Designing a minibinder for an FCP1 homology domain

An arginine stands in a loop of the target, offering a positive charge beside a surface rich in aromatic and aliphatic side chains. What should a binder bring to such a site? The target is an FCP1 homology domain-containing protein from Oxalobacteraceae, and the binder is a helical miniprotein of 63 residues.

Target sequence: MRILFLEFDGVLHPASAAARFTMARPLKRSIQDAWLFRWAWILDELLESHPDVGIVTHSNWRYLAPDDELQSFLGPVARRFVGSAPRGERWVSIARVVRESELREYRILDPLPGAFPNGTEELIVCDPEAGLKELRVQGELKEWLQASALHAGGGVPRLR

Starting binder: MMTLEELRKFAEEIVEKEKKKGYDPKEVEKKLKKSLIDLFDKRGKKITLSDILDVLAEMDEEI

Predicted structure:
Amino acid sequence: MRILFLEFDGVLHPASAAARFTMARPLKRSIQDAWLFRWAWILDELLESHPDVGIVTHSNWRYLAPDDELQSFLGPVARRFVGSAPRGERWVSIARVVRESELREYRILDPLPGAFPNGTEELIVCDPEAGLKELRVQGELKEWLQASALHAGGGVPRLR
Amino acid sequence: MMTLEELRKFAEEIVEKEKKKGYDPKEVEKKLKKSLIDLFDKRGKKITLSDILDVLAEMDEEI
């Protein structure tokens, strides 16, 4: 299994869209009203020919909602959701999953390059307003998916 | 108008208060979330969702 570590804000919707978010109940309605996760369909199309790719989120959304809700928010790519990274700082959480699951192939979509060590080659930096809409980001993801397809396999990630 | 630092202080005070009442970490987290959600809804656009999520993540270690 290959893993895509996925931030939500600034990747699946513009970071500015979250400014219009209200916390009316339930959260799913508030997400729909602010059109959060609007670019999940782009990710679904990019991953279509790569059924072994799972999604782990390191987003601070994991502190707001349990995994079953996070999965439902992902809409078109919900079936790929493996779970949340362990609690902790962005890179620390991801590195733990990578080490404990012995991941050989992974990428990270995140708009905050400063949260990662310099030279983290697995990081695909998103522009926080364009996110997955940016053709550069889509191209980098496609290149990885094509190059790593020969190394597909492995067990389910260990999430703690 | 509340600043991010005032939001952090608000969150720290809630966590400390609820821990002193003897609530376990899960209950403290639930009460913190409720308080932050109520504050966010009343303050409108001055405190962002990102601010709330960051404060929740920061308080996790204190809970």
């Amino acid at each position: 299994m290959r893993i895509l570590f996925l931030e939500f804000d600034g990747v699946l919707h513009p970071a500015s869209a979250a400014a219009r978010f209200t916390m009316a109940r339930p959260l799913k309605r508030s997400i729909q009203d602010a059109w959060l996760f609007r670019w999940a369909w782009i990710l679904d199309e990019l991953l279509e020919s790569h059924p072994d790719v799972g999604i782990v989120t390191h987003s601070n959304w994991r502190y707001l909602a349990p995994d079953d809700e996070l999965q439902s928010f992902l809409g078109p790519v919900a079936r790929r959701f493996v779970g949340s990274a362990p609690r902790g700082e962005r890179w620390v959480s991801i590195a733990r999953v990578v080490r404990e699951s012995e991941l050989r192939e992974y990428r990270i979509l995140d708009p905050l390059p400063g949260a990662f060590p310099n030279g983290t080659e697995e990081l695909i930096v998103c522009d926080p307003e364009a996110g997955l809409k940016e053709l550069r980001v889509q191209g980098e993801l496609k290149e990885w998916l094509q190059a790593s397809a020969l190394h597909a396999g492995g067990g389910v990630p260990r999430l703690r | 108008m509340m600043t991010l630092e005032e939001l952090r202080k608000f969150a720290e005070e809630i966590v400390e208060k609820e821990k002193k009442k003897g609530y376990d970490p899960k209950e403290v987290e639930k009460k913190l979330k409720k308080s932050l959600i109520d504050l966010f809804d009343k303050r409108g656009k001055k405190i962002t969702l990102s601010d709330i999520l960051d404060v929740l993540a920061e308080m996790d270690e204190e809970i």

All structures and outcomes here come from computation, and no affinity is measured.

At the start, binder Glu29 and Asp60 form salt bridges with that arginine, Arg87. The binder's second helix lies against target Phe21, Thr22 and Met23, while its third runs across target Asn60, Trp61, Tyr63 and Leu64. Each candidate is made from the best design so far, and its mutations are kept only if it ranks better.

What happens with p.Asp60Ser, which puts a small neutral residue in the third helix? The candidate ranks worse. Binder Asp60 rests against target Tyr63 and Arg87 and pairs with the arginine's charge. Serine cannot form that salt bridge, a plausible reason for the loss, although the mutant's position on the target is too uncertain to show its contacts.

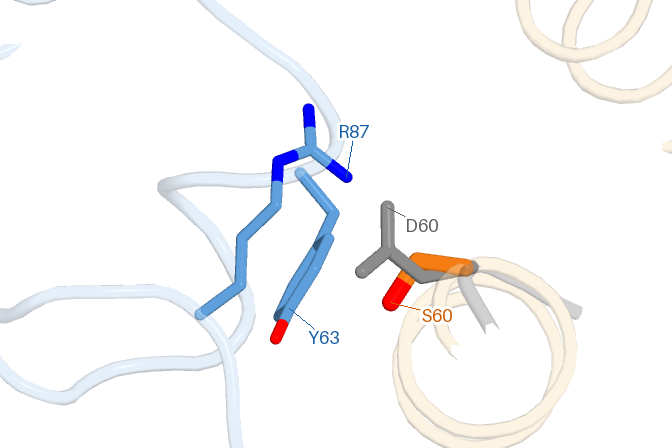
Binder p.Asp60Ser beside target Tyr63 and Arg87, with the old side chain gray, the new one orange and target residues blue. These views use one predicted model apiece and draw its polar contacts as dashes; a bond that most other predictions lack is treated as absent in the text.

How does p.Phe40Leu/p.Leu53Trp fare, shrinking one hydrophobic side chain and enlarging another? It ranks far worse, and no reliable complex emerges. Binder Phe40 covers target Phe21, Thr22 and Met23, while binder Leu53 nestles among target Asn60, Trp61 and Leu64. An indole ring may be too bulky for the latter space, but this pair alone cannot tell us which mutation is responsible.

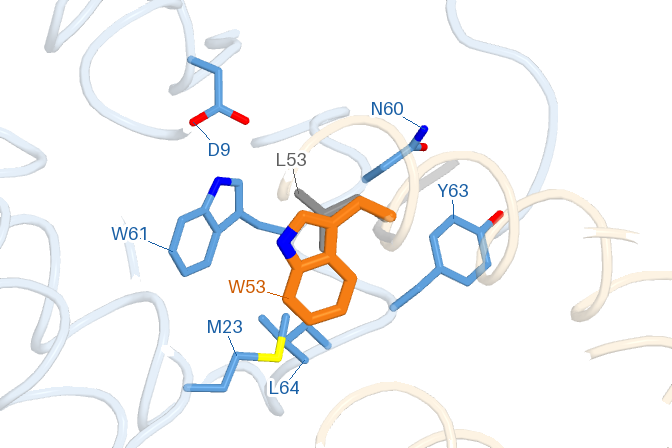
Binder p.Leu53Trp laid onto the earlier pose, near target Asn60, Trp61, Tyr63 and Leu64.

What about p.Lys33Phe/p.Leu56Val, in the second and third helices? This is computed to be strongly unfavorable. Binder Lys33 only grazes target Tyr63 and Leu64, whereas binder Leu56 sits against both. The candidate has no dependable placement. Valine's shorter reach and poorer fit to a helix could matter, as could crowding by the new ring.

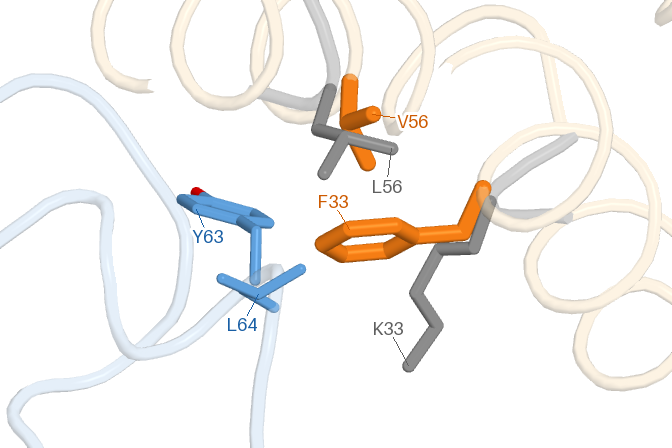
Binder p.Lys33Phe/p.Leu56Val superimposed on the earlier pose, with target Tyr63 and Leu64.

What if two hydrophobic residues are trimmed, as in p.Phe40Leu/p.Ile52Val? The pair is expected to help, and it becomes the best design so far. Binder Leu40 keeps target Phe21 and Met23 but gives up Thr22, and binder Val52 loses the isoleucine's contact with target Met23. Elsewhere, binder Lys33, Thr48 and Ala57 gain packing against target Leu64, Ala19 and Asn60, respectively.

Smaller side chains may let the binder settle differently, though neither mutation can take the credit alone. Since Leu40 is acceptable here, Trp53 becomes the likelier culprit in the earlier pairing.

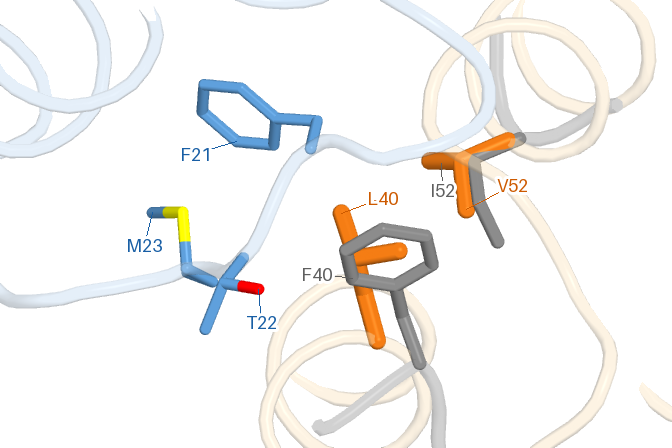
Binder p.Phe40Leu/p.Ile52Val with target Phe21, Thr22 and Met23.

Does p.Asp54Phe, an acid exchanged for a ring in the third helix, help or hurt? It is expected to hurt. Binder Asp54, hydrogen-bonded to target Asn60 at the start, only brushes it in the best design so far. The phenylalanine meets target Tyr63 and Leu64 instead, with the binder in a different pose. New hydrophobic contacts need not be a gain when the whole arrangement changes with them.

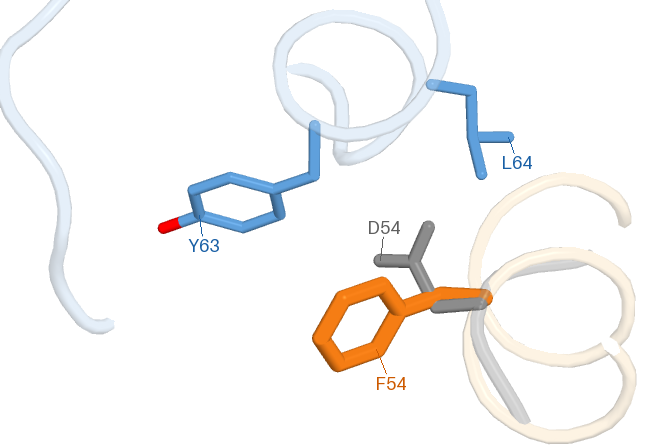
Binder p.Asp54Phe with target Tyr63 and Leu64, the old binder laid onto the new pose.

Where would you place p.Leu49Arg/p.Asp60His, at opposite ends of the third helix? It ranks far worse. Binder Leu49 lies against target Phe21 and Trp61, and binder Asp60 pairs with target Arg87. The mutant cannot be placed with confidence, but chemistry suggests two costs: arginine brings charge into a nonpolar patch, and histidine removes the acid from a salt bridge.

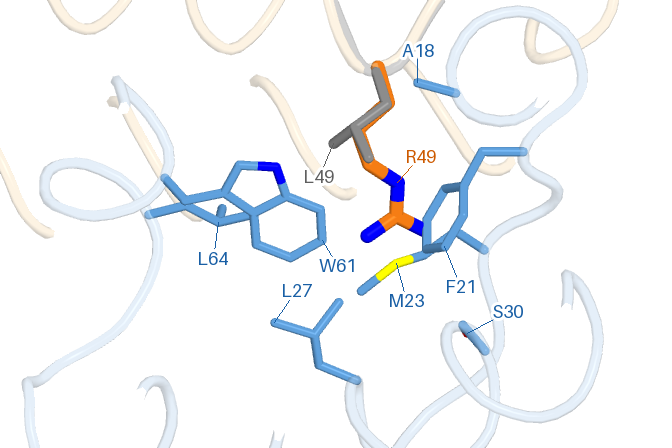
Binder p.Leu49Arg overlaid on the earlier pose, near target Ala18, Phe21 and Trp61.

And what of p.Glu29Arg/p.Leu49Tyr? This is expected to hurt badly, and its bound arrangement is unresolved. Reversing the charge of binder Glu29, in the second helix, would set a positive group near target Arg87. Tyrosine would put a larger, partly polar side chain where leucine meets target Phe21 and Trp61. Either or both could account for the result.

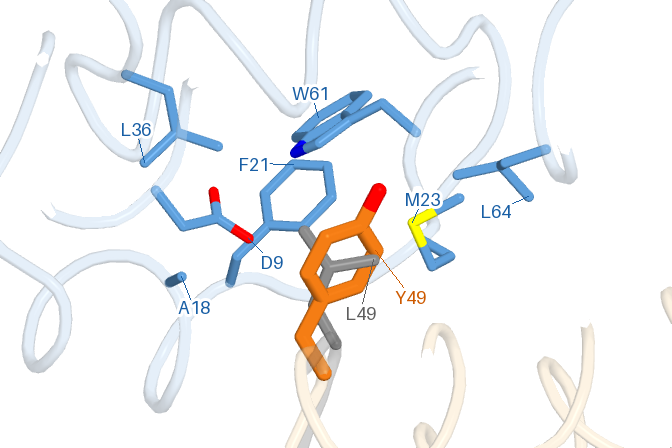
Binder p.Leu49Tyr among target residues including Ala18, Phe21, Leu36 and Trp61.

What comes of exchanging two acids for hydrophobic residues in p.Glu29Trp/p.Asp60Met? The exchange is computed to be highly unfavorable. Both original binder residues form salt bridges with target Arg87. Tryptophan and methionine can in principle lie along an arginine, but no convincing complex appears, which suggests that this one is better served by opposite charges.

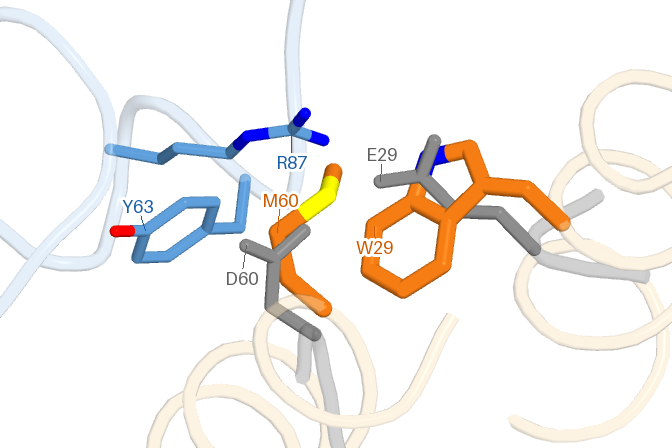
Binder p.Glu29Trp/p.Asp60Met with target Tyr63 and Arg87.

How does one acid compare with another in p.Glu29Asp? The candidate ranks worse. Binder Asp29 loses the salt bridge to target Arg87 and finds no steady partner. Nearby, binder Lys33 trades its packing against target Leu64 for a hydrogen bond to the backbone of target Tyr63. Aspartate is one methylene shorter than glutamate, so reach seems to matter here as well as charge.

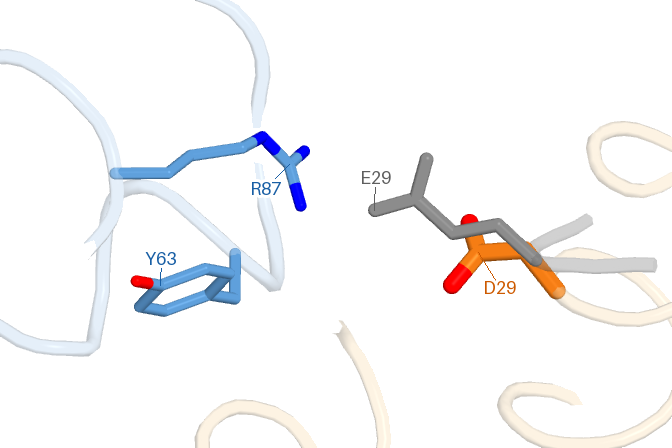
Binder p.Glu29Asp shown with target Tyr63 and Arg87.

What do you expect from p.Asp41Phe/p.Leu53Glu, which takes an acid from the second helix and adds one to the third? It ranks far worse, with no trustworthy pose. Binder Asp41 touches target Met23, and binder Leu53 fits against target Asn60, Trp61 and Leu64. Burying a carboxylate in the leucine's place would probably be costly, though the ring at 41 may contribute.

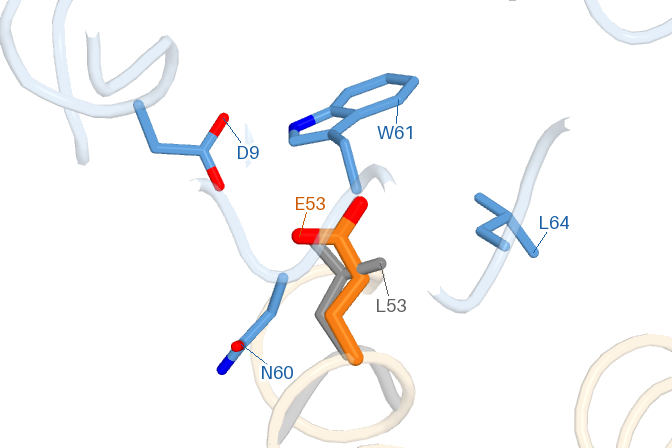
Binder p.Leu53Glu laid onto the earlier pose, with target Asp9, Asn60, Trp61 and Leu64.

How about p.Leu53Val/p.Ala57Lys, one helical turn apart? Together they are expected to hurt a great deal. Binder Leu53 and Ala57 share the target surface around Asn60, with the alanine also meeting target Tyr63. Valine may leave a gap and lysine may lack room, but the mutant complex is too uncertain to confirm either idea.

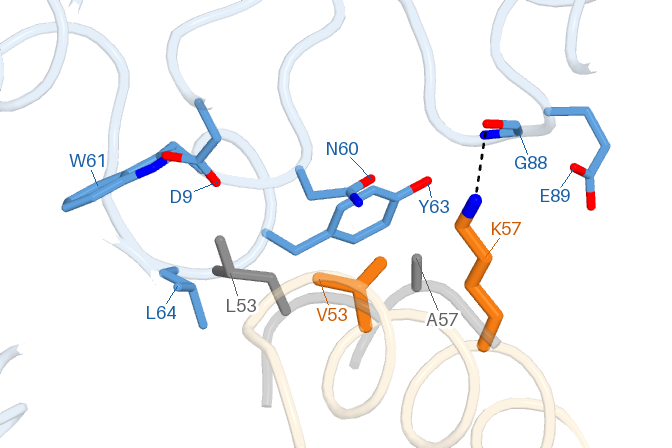
Binder p.Leu53Val/p.Ala57Lys near target Asn60, Trp61, Tyr63 and Leu64.

What do two new rings do in p.Leu40His/p.Asp60Phe? They are computed to be unfavorable. Binder His40 contacts target Thr22 and Met23, where leucine contacts Phe21 and Met23. Binder Phe60 still lies against target Tyr63 and Arg87, but without a salt bridge, and binder Ala57 loses target Asn60. Packing apparently fails to make up for the missing charge, although the two mutations cannot be separated.

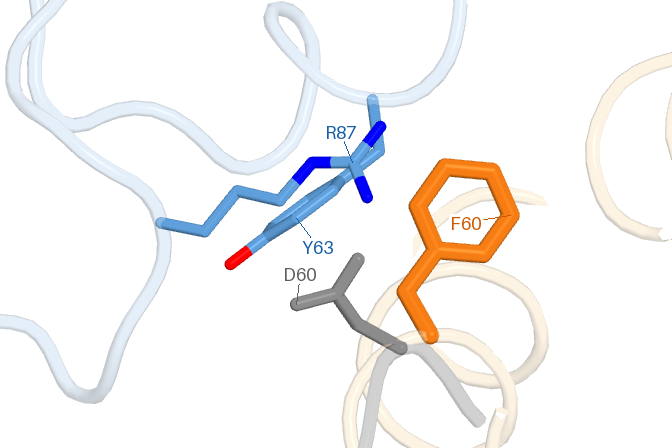
Binder p.Asp60Phe beside target Tyr63 and Arg87.

Which way does the ranking move with an amide, p.Asp60Gln? This candidate ranks worse. Binder Gln60 keeps the contact with target Tyr63 and makes a hydrogen bond to target Arg87 in place of the salt bridge. With both partners still engaged and no second mutation, this is good evidence that the negative charge itself is useful.

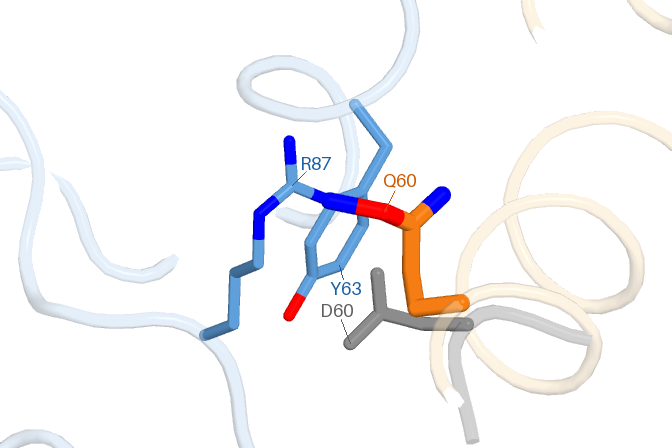
Binder p.Asp60Gln with target Tyr63 and Arg87.

What is the effect of p.Leu56Ser, midway along the third helix? It is computed to be very unfavorable. Binder Leu56 spans target Tyr63 and Leu64, and with serine there the binder has no well-defined place on the target. A small polar side chain cannot cover those surfaces, so we can infer that the leucine is a hydrophobic anchor.

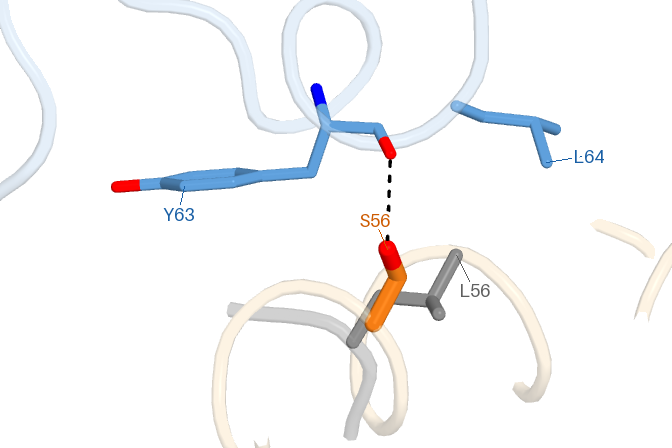
Binder p.Leu56Ser next to target Tyr63 and Leu64.

What does an extra methyl group do in p.Ser50Thr? The candidate ranks better and becomes the best design so far, adding Thr50 to Leu40 and Val52. Near the start of the third helix, binder Ser50 just skims target Ala18, and threonine skims both Ala18 and Asp9. Such faint contacts do not explain the improvement.

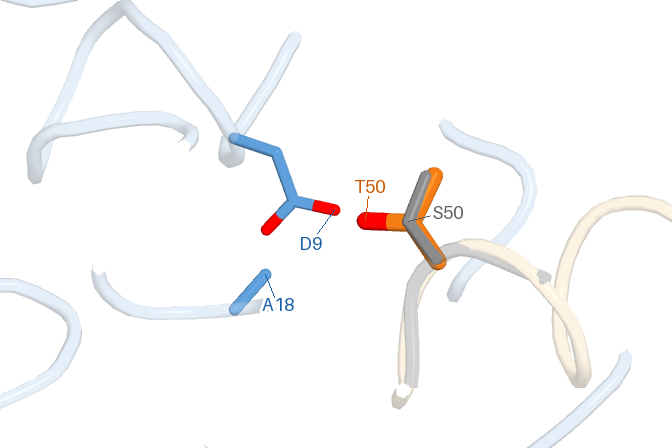
Binder p.Ser50Thr with target Asp9 and Ala18.

How does a more hydrophobic third helix fare in p.Asp54Leu/p.Asp60Phe? It ranks far worse. Binder Asp54 hydrogen-bonds to target Asn60 in the best design so far, whereas leucine has no lasting contact. Binder Phe60 keeps the packing against target Tyr63 and Arg87 but forfeits the salt bridge. Farther off, binder Asp38 and Asp41 lose salt bridges to target Arg25, and Asp41 leaves target Met23. The combined loss of polar interactions may explain the size of the drop.

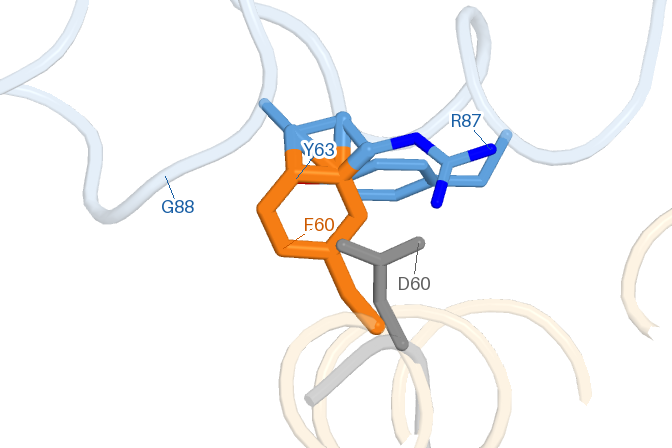
Binder p.Asp60Phe with target Tyr63, Arg87 and Gly88.

What follows from p.Asp41Thr/p.Ala57Gly? The pair is expected to hurt. Binder Thr41 still meets target Met23, but the salt bridges from binder positions 41 and 38 to target Arg25 disappear. Binder Gly57 hardly reaches target Asn60 and Tyr63, which alanine's methyl group rests against, and glycine also tends to loosen helices. A new hydrogen bond from the backbone of binder Leu53 to target Asn60 seems insufficient compensation.

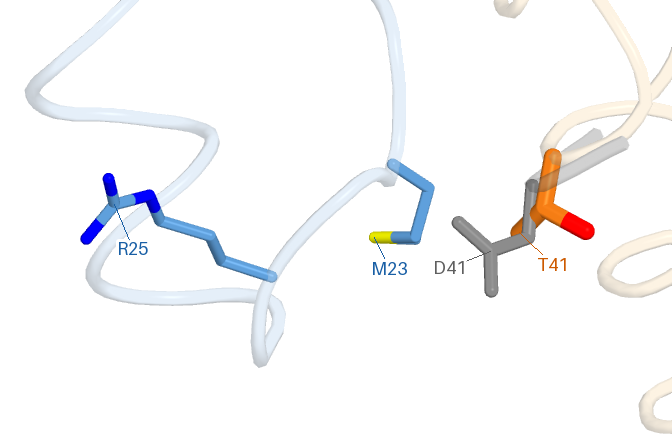
Binder p.Asp41Thr beside target Met23 and Arg25.

Where does p.Lys21Leu/p.Leu49Ile land, changing the first and third helices? It is computed to be favorable, and both mutations join the best design so far. Binder position 21 has no consistent target contact before or after, and binder Ile49 meets target Ala18, Phe21 and Trp61 just as leucine does.

Binder Thr48 gains packing against target Ala18, while binder Ile37, Asp38 and Leu40 lose their contacts with target Leu64, Arg25 and Met23, respectively. These shifts give no clear explanation. Isoleucine might fit better, or Leu21 might act through the binder's own fold.

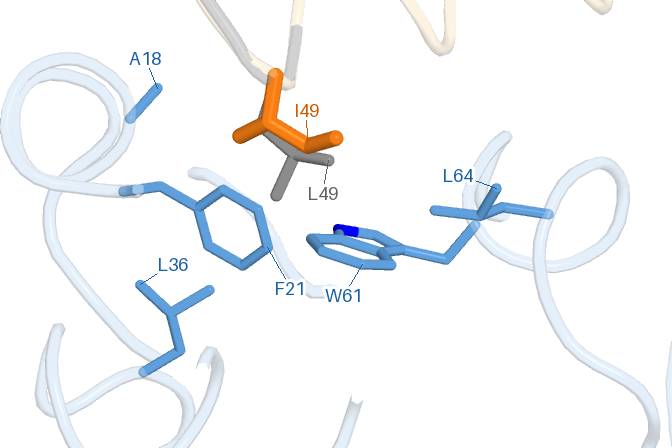
Binder p.Leu49Ile with target Ala18, Phe21, Leu36, Trp61 and Leu64.

What happens with two serines, p.Asp54Ser/p.Leu56Ser? They are expected to hurt severely and are not kept. The mutations replace binder Asp54, which hydrogen-bonds to target Asn60, and binder Leu56, which covers target Tyr63 and Leu64. No credible pose remains. Serine at 56 is very damaging alone, so this tells us little about serine at 54.

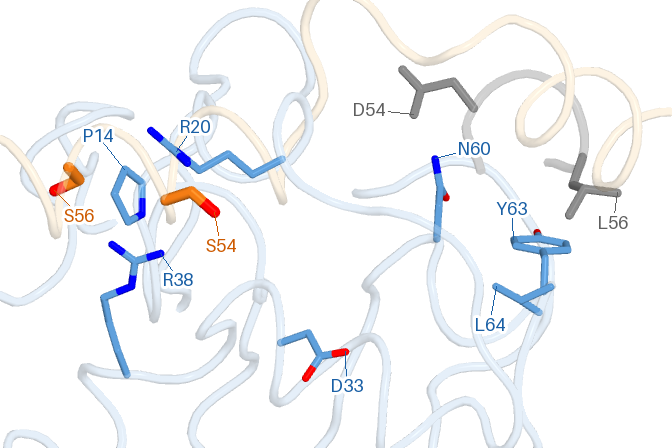
Binder p.Asp54Ser/p.Leu56Ser overlaid on the earlier pose, near target Asn60, Tyr63 and Leu64.

The best design overall carries p.Lys21Leu/p.Phe40Leu/p.Leu49Ile/p.Ser50Thr/p.Ile52Val. It ranks far better than the start, and its interface is predicted with confidence.

Final binder: MMTLEELRKFAEEIVEKEKKLGYDPKEVEKKLKKSLIDLLDKRGKKITITDVLDVLAEMDEEI

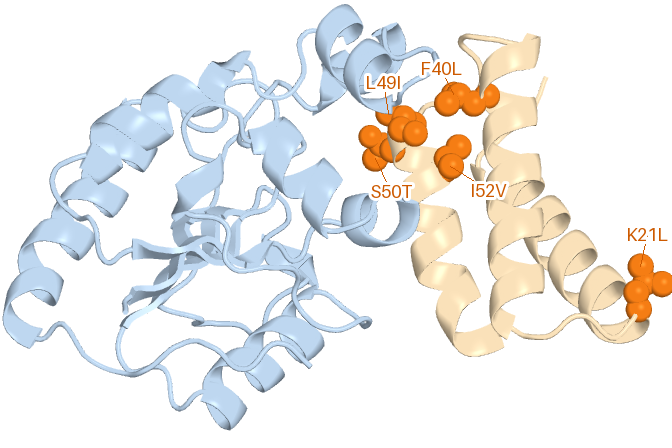
The whole final complex, with the target pale blue, the binder pale orange and side chains that differ from the start as orange spheres.

So what does this target want from a binder? The predictions favor an aliphatic stripe along the third helix: isoleucine or leucine at 49 against target Ala18, Phe21 and Trp61, leucine at 53 against target Asn60, Trp61 and Leu64, leucine at 56 against target Tyr63 and Leu64, and a compact alanine at 57. The evidence is most direct at 56, since the others change only in pairs. Binder Ile37 and Asp41 add packing against target Met23, binder Leu40 against target Phe21, and binder Thr48 against target Ala18.

Around that stripe, the predictions favor binder Glu29 and Asp60 as partners for target Arg87, and binder Asp54 for target Asn60. They disfavor removing these acids, shortening the one at 29, or putting charged, aromatic or undersized residues in the stripe. The predicted gains come with modest changes of shape at and near the interface, which leave both the hydrophobic center and these polar partners in place.